# Designing a minibinder against TsaE

The target is the tRNA threonylcarbamoyladenosine biosynthesis protein TsaE from Bacteroidota.

Target sequence: MNKNYSLEDLSSIVSELITSVKNKTLLFYGEMGVGKTTLIKEICKQLGVLDNISSPTFSLVNEYQTSENNKVFHFDFYRIEDENEALDMGIEDYLYNNDWCLIEWPENVENLLPLESVAIHLSTLENGQRNIQLK

Starting minibinder: SEEKRKKFEEMAKKLKEAAKKSAEELKAAKSQEDKRRIVAEFEAFYAEMLKKKGLLSEADKKAYRYQFYADQKYLKKLMNQ

Modelled complex:
């Protein structure tokens, strides 16, 4: 998947993303302000999360439950200072339990990530659109 | 407890054997696609073993976690050679 999109396309882009990924661990790469959290909010909505979604501010993870009693975990590693913080929280219990894991700033925990995770790269285009590329 | 310690030793032995098997397969593999599949299979094995971690003490859970990441790091190093 490699597509340009605007806010009007968000719902269709997320629908395609969810159906195309081969693993539930999604890694969001991109500069601050590129729209990672906006994309994650739509993903959670389409997965059936009814709660308001926000990035964890001072915690490492927020847990949400879908309408079908599945779990979605939203990680934000922006403020992490040491991979050992993620290791000590037992991050593998989230990553290897077949639940959705949506990870912002995955580069800060690179050594702890599963090989089979899906890397999602967001960038801003000169025309104001976004590009999304699954790697 | 002695029962929990015996369970940990069993699980740790199985993880070590899986890592050795994956390492031997990686040394014999000729394509990067096969190498990635071998490491992914080791990670899938670990995911199955995690279903039994509730049988472990908190200290043994931590030791098991560190063993996994040490083995994964070694296998990823072999994959990238």
């Amino acid at each position: 998947m490699n597509k340009n999109y605007s806010l009007e396309d968000l719902s269709s882009i997320v629908s395609e993303l969810i159906t195309s990924v081969k693993n539930k661990t999604l890694l969001f790469y991109g500069e601050m302000g590129v729209g990672k959290t906006t994309l994650i909010k739509e993903i959670c909505k389409q997965l059936g999360v009814l709660d308001n979604i926000s990035s964890p501010t001072f915690s490492l993870v927020n847990e949400y439950q879908t309408s079908e009693n599945n779990k979605v975990f939203h990680f934000d590693f922006y403020r992490i200072e040491d991979e050992n913080e993620a290791l000590d929280m037992g991050i593998e219990d989230y990553l290897y339990n077949n639940d959705w894991c949506l990870i912002e700033w995955p580069e800060n925990v690179e050594n702890l990530l599963p090989l089979e995770s899906v890397a999602i790269h967001l960038s801003t285009l000169e025309n104001g659109q976004r590009n999304i590329q699954l790697k | 407890s002695e029962e929990k310690r015996k369970k940990f030793e069993e699980m740790a032995k199985k993880l070590k054997e899986a890592a050795k098997k994956s390492a031997e397969e990686l040394k014999a593999a000729k394509s990067q696609e096969d190498k990635r599949r071998i490491v992914a299979e080791f990670e899938a094995f670990y995911a199955e073993m995690l279903k039994k971690k509730g049988l472990l003490s908190e200290a043994d859970k931590k030791a098991y976690r560190y063993q996994f990441y040490a083995d994964q790091k070694y296998l990823k190093k072999l994959m990238n050679q």

Every structure and outcome here is a prediction, with no affinity measurement behind it.

## Trial 1: E43D

Q: What happens when E43, in the binder's second helix, is shortened to aspartate?

A: E43D is computed to be unfavorable. E43 rests against target Y96, P114 and L115 and hydrogen-bonds to the L115 backbone. Aspartate keeps the charge but may fall short of that backbone, though the variant cannot be placed reliably enough to tell. The starting design remains the current lead.

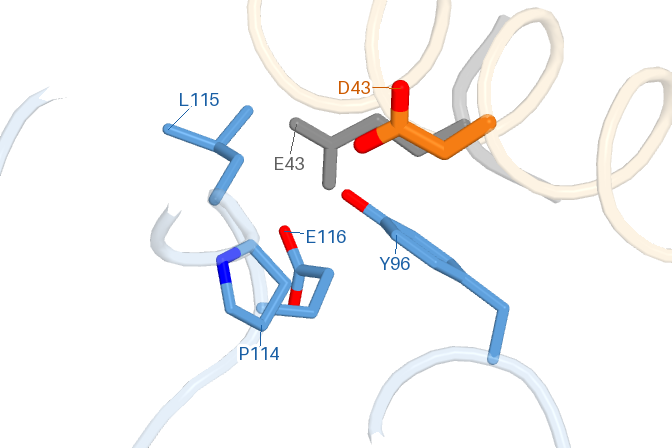
E43D near target Y96, P114, L115 and E116, with the old side chain gray, the new one orange and target residues blue. The close-ups each come from a single predicted structure, whose polar contacts are dashed; the text counts only contacts that most of the models share.

## Trial 2: A47H

Q: How does histidine fare one turn along, at binder position 47?

A: A47H is expected to hurt badly and is dropped. The alanine's methyl group lies against target Y96. A ring may crowd that spot, but no dependable model of the complex emerges to confirm it.

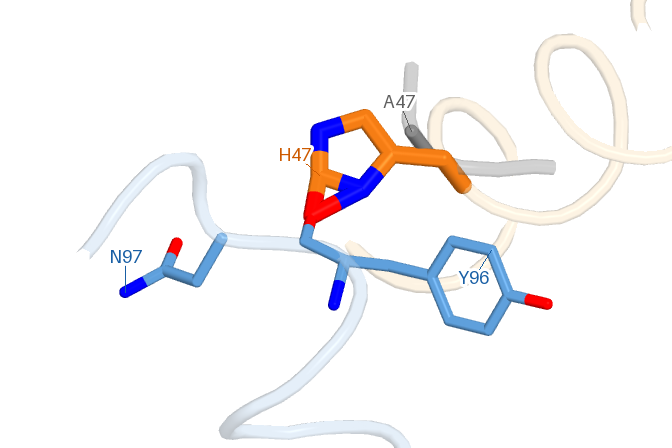
A47H with target Y96 and N97.

## Trial 3: E43R

Q: What about a long, positive side chain at position 43?

A: E43R is far inferior by the score and is set aside. Its binding arrangement is uncertain. Arginine cannot accept a hydrogen bond as glutamate does, so it plausibly forfeits the link to the backbone of target L115.

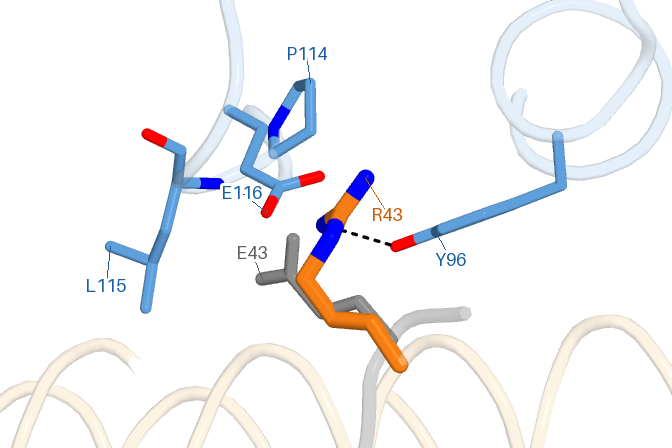
E43R with target Y96, P114, L115 and E116.

## Trial 4: R36L

Q: Can leucine stand in for R36, earlier in the second helix?

A: The mutation is computed to be unfavorable, so R36 stays. The arginine lies along target L115. Leucine might seem a natural partner for another leucine, but the variant has no trustworthy pose; arginine's reach or charge may matter.

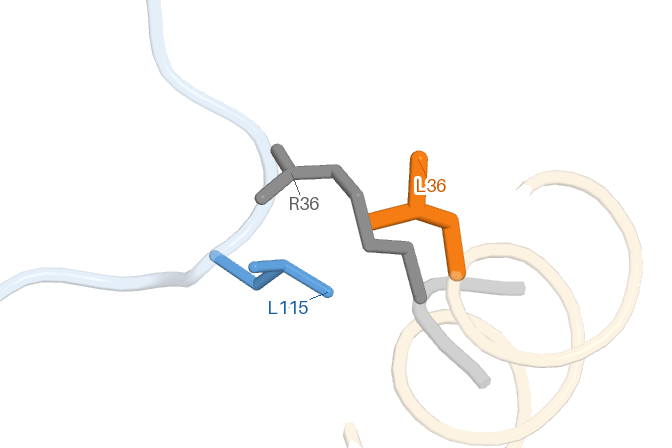
R36L beside target L115.

## Trial 5: A40L

Q: And leucine at binder position 40?

A: A40L is expected to help, and it joins the current lead. Alanine touches only target E116, whereas leucine also reaches L115. The larger side chain probably buries more of that hydrophobic residue, alongside binder V39.

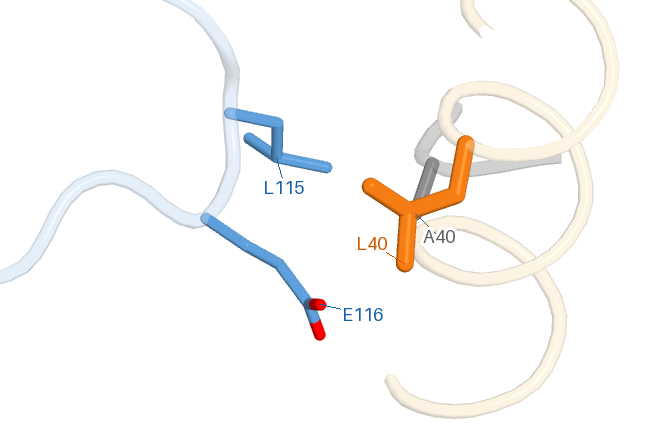
A40L with target L115 and E116.

## Trial 6: M79A

Q: What comes of trimming M79, near the end of the binder's third helix?

A: By the score, M79A is inferior to the current lead and is not kept. Methionine leans on target L115, while alanine makes no lasting contact. This again suggests that covering L115 is worthwhile.

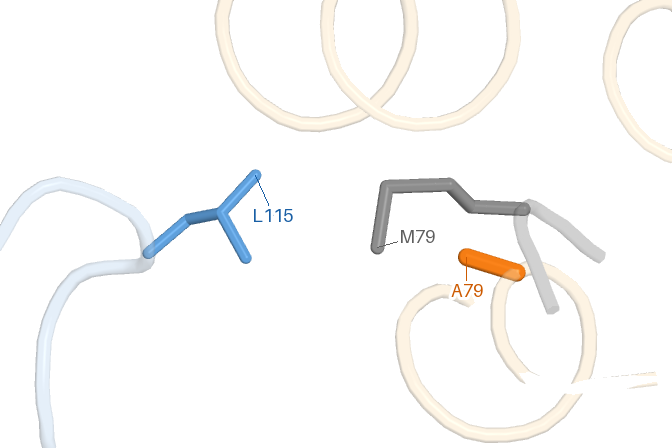
M79A beside target L115.

## Trial 7: Y69T

Q: How does threonine compare with Y69, in the middle of the third helix?

A: Y69T is expected to hurt, and the lead is unchanged. Tyrosine contacts target L87, E92 and L112 and hydrogen-bonds to the L112 backbone; threonine retains only the contacts with the two leucines. Binder R65 also leaves L87. A new salt bridge from binder K62 to target D88 apparently cannot make up for these losses.

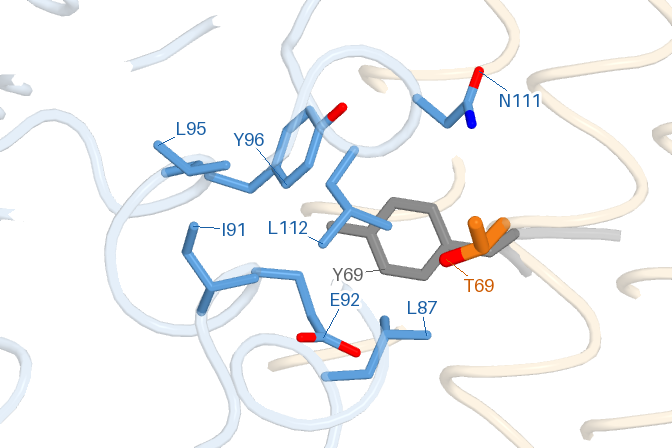
Y69T amid target L87, I91, E92, L95, Y96, N111 and L112.

## Trial 8: Y69F

Q: What if position 69 keeps its ring and gives up only the hydroxyl?

A: Y69F is computed to be favorable and is carried forward with A40L. The backbone hydrogen bond disappears, but phenylalanine keeps target L87, E92 and L112 and adds I91. Taken with Y69T, this suggests that filling this largely hydrophobic site matters more than the hydrogen bond.

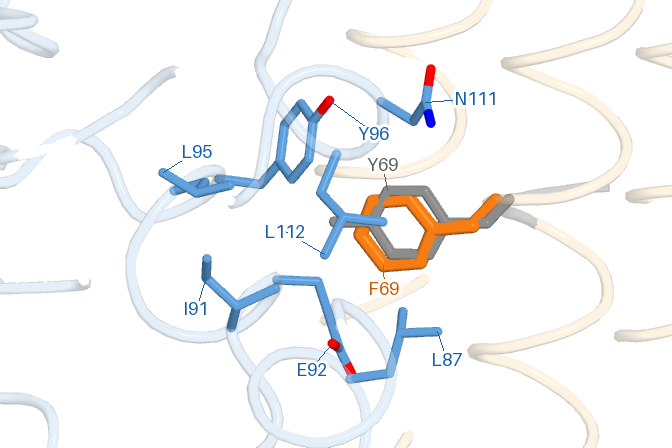
Y69F amid target L87, I91, E92, L95, Y96, N111 and L112.

## Trial 9: L50M

Q: Does it matter whether position 50, in the second helix, is leucine or methionine?

A: L50M proves strongly unfavorable in the computation, so leucine stays. In the current lead, L50 touches target E92; methionine touches both E92 and D93. The contacts do not explain so large a setback, and they show that touching more residues need not improve a design.

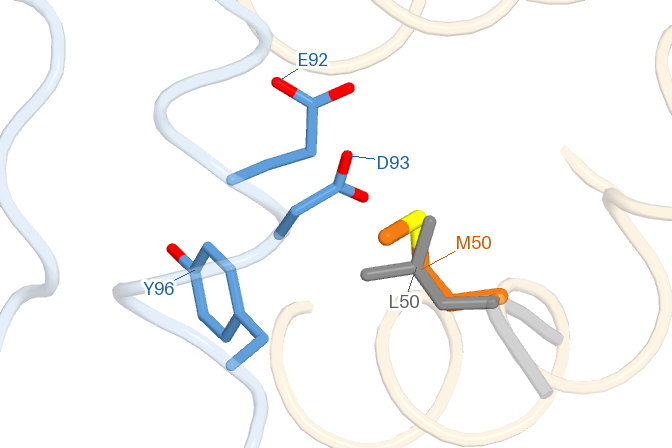
L50M with target E92, D93 and Y96.

## Trial 10: E48D

Q: What does shortening E48 in the same helix do?

A: E48D is computed to be roughly neutral and is not adopted. Neither side chain has a persistent contact with the target, and the charge is preserved, which probably explains the indifference.

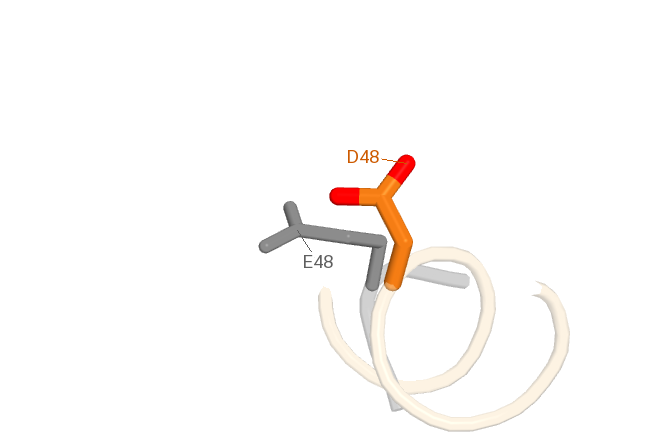
E48D, with no target residue near enough to draw.

## Trial 11: R65M

Q: Can methionine take the place of R65 in the third helix?

A: R65M is expected to hurt severely and is discarded. In the current lead, arginine lies across target L87, G90 and E92, hydrogen-bonds to the L87 backbone and forms a salt bridge with E92. Methionine still touches L87 and E92 but makes neither polar link. Binder K53 picks up a salt bridge to E92, yet that seems a poor substitute for arginine's charged tip.

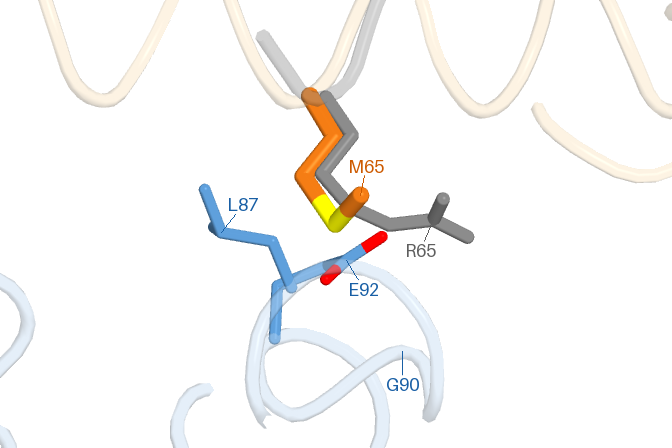
R65M with target L87, G90 and E92.

## Trial 12: R36A

Q: What happens with alanine at position 36?

A: The variant is inferior by the score, and R36 is retained. In the current lead, arginine both covers target L115 and pairs with the negative E116, while alanine only grazes L115. Since leucine is also unfavorable here, length combined with positive charge seems to be what suits this position.

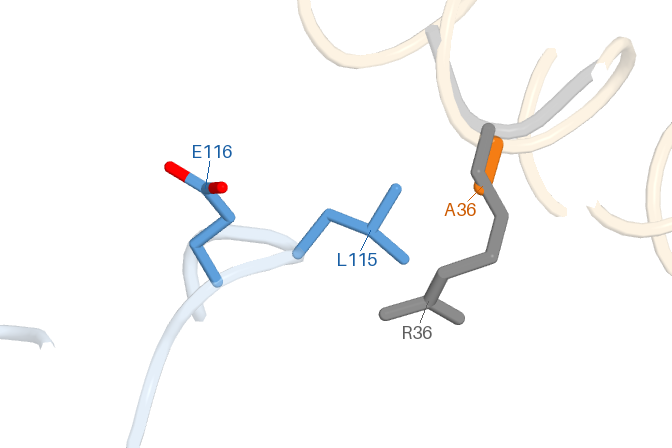
R36A with target L115 and E116.

## Trial 13: R65W

Q: How does a large aromatic side chain do at position 65?

A: R65W is computed to be highly unfavorable and goes no further. The prediction cannot settle on a bound arrangement. Like methionine, tryptophan lacks the charge to pair with target E92, and its rigid bulk may add to the difficulty.

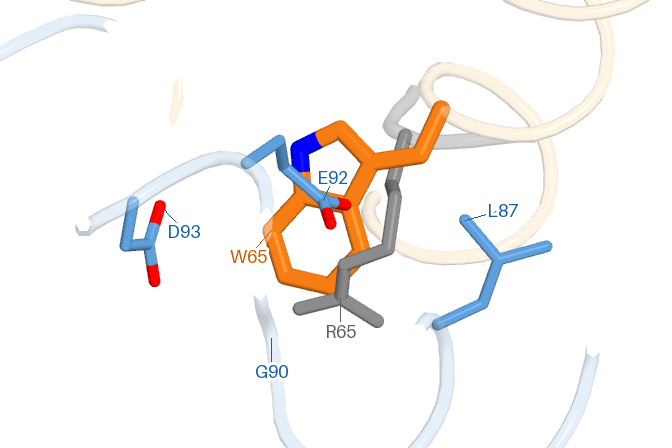
R65W with target L87, G90, E92 and D93.

## Trial 14: E43K

Q: What does lysine do at position 43?

A: E43K is expected to hurt a great deal, so the lead stands. Glutamate contacts target Y96 and P114 and bonds to the L115 backbone; lysine yields no credible pose. With aspartate and arginine also unfavorable, the position appears to need a hydrogen-bond acceptor of just the right length.

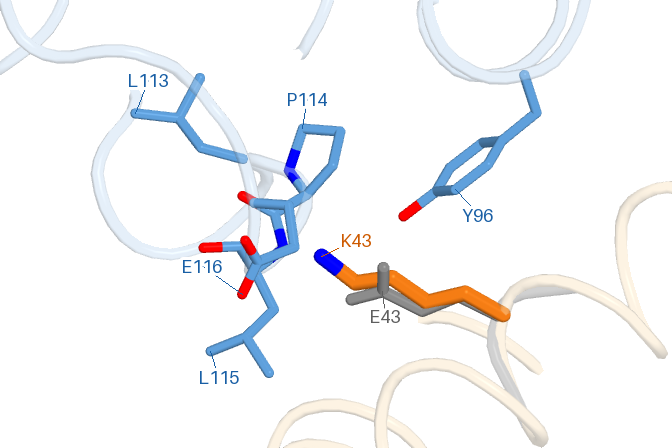
E43K laid onto the earlier design's pose, with target Y96, L113, P114, L115 and E116.

## Trial 15: Y46F

Q: What follows from removing the hydroxyl of Y46, in the second helix?

A: Y46F is superior by the score and enters the current lead, making it A40L/Y46F/Y69F. Both rings rest on target E92 and Y96, and binder K53 now gains a salt bridge to E92. The hydroxyl has no hydrogen bond to the target, so removing it may spare the cost of burying a polar group. The new salt bridge may also contribute.

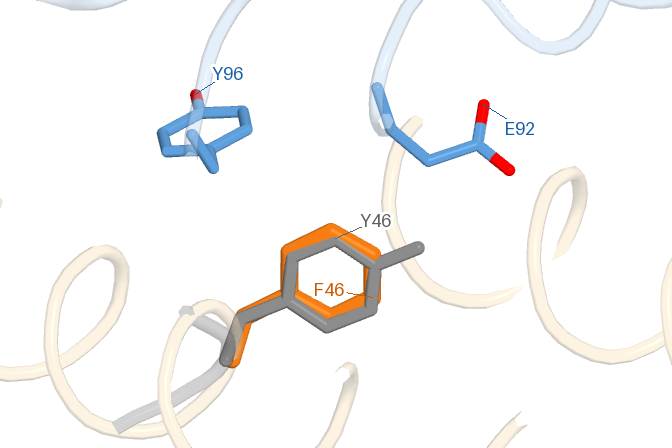
Y46F with target E92 and Y96.

## Trial 16: D34E

Q: What about lengthening D34, near the start of the second helix?

A: The score is essentially unchanged, and D34E is left out. Neither acid engages the target steadily, so little effect on the interface would be expected.

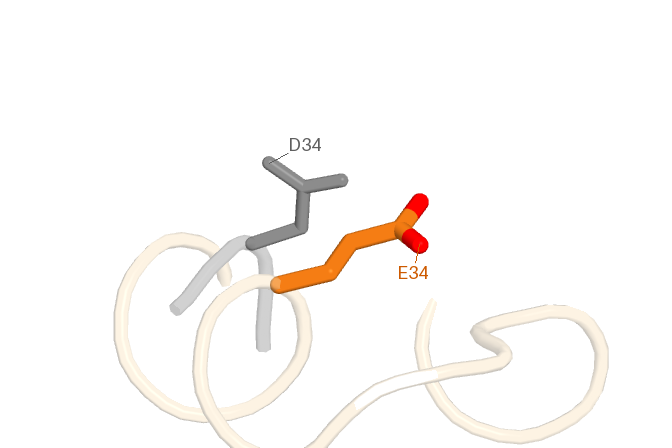
D34E, with no target residue close enough to be shown.

## Trial 17: Q72H

Q: How does histidine compare with Q72 in the third helix?

A: Q72H is computed to be favorable and is kept. Glutamine hydrogen-bonds to target Y96, whereas histidine only brushes Y96, N111, L113, P114 and L115. Binder E43 also loses a packing contact with L115, and binder A47 one with Y96. The ring may fit the space better, but these contacts offer no clear explanation for the gain.

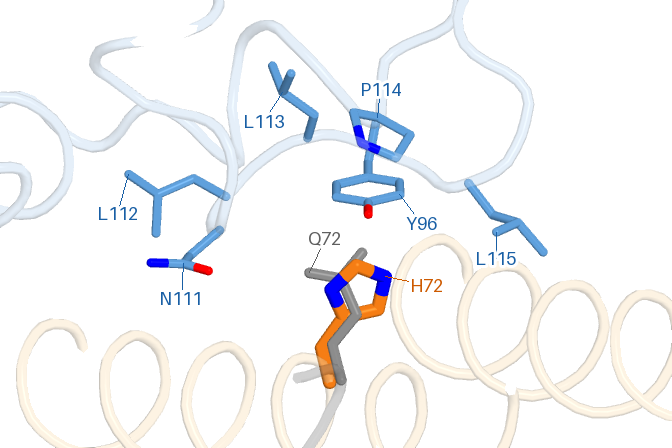
Q72H with target Y96, N111, L112, L113, P114 and L115.

## The final design: A40L/Y46F/Y69F/Q72H

The best design overall carries these four mutations. It is far superior to the start by the score, and its interface is predicted with confidence.

Final sequence: SEEKRKKFEEMAKKLKEAAKKSAEELKAAKSQEDKRRIVLEFEAFFAEMLKKKGLLSEADKKAYRYQFFADHKYLKKLMNQ

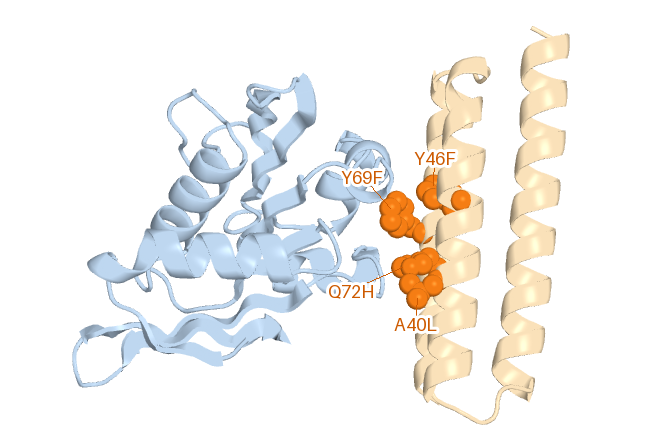
The final complex, with the target pale blue, the binder pale orange and the side chains that differ from the start as orange spheres.

## What TsaE wants from a binder

The predictions favor hydrophobic cover for the target's nonpolar residues, supplied by the binder's second and third helices. Binder V39, L40 and M79 gather around target L115, with alanine less favorable at 40 or 79. Binder F69 fills the site formed by target L87, I91, E92 and L112, while F46 and F68 lie against Y96. Phenylalanine is preferred to tyrosine at both 46 and 69, and histidine to glutamine at 72.

They also favor specific polar partners. Binder R65 pairs with target E92 and bonds to the L87 backbone, R36 pairs with E116, and E43 bonds to the L115 backbone. Binder K53 bridges to target E92 and D93, Y66 bonds to D88, and K76 bonds to the backbones of N111 and L113, though these three positions are not tested by mutation.

The changes to avoid, on these predictions, are shortening E43 or reversing its charge, replacing R36 or R65 with nonpolar residues, shrinking the ring at 69 to threonine, and placing histidine at 47 or methionine at 50. Swapping one acid for the other at 34 or 48, away from the target, is expected to make little difference.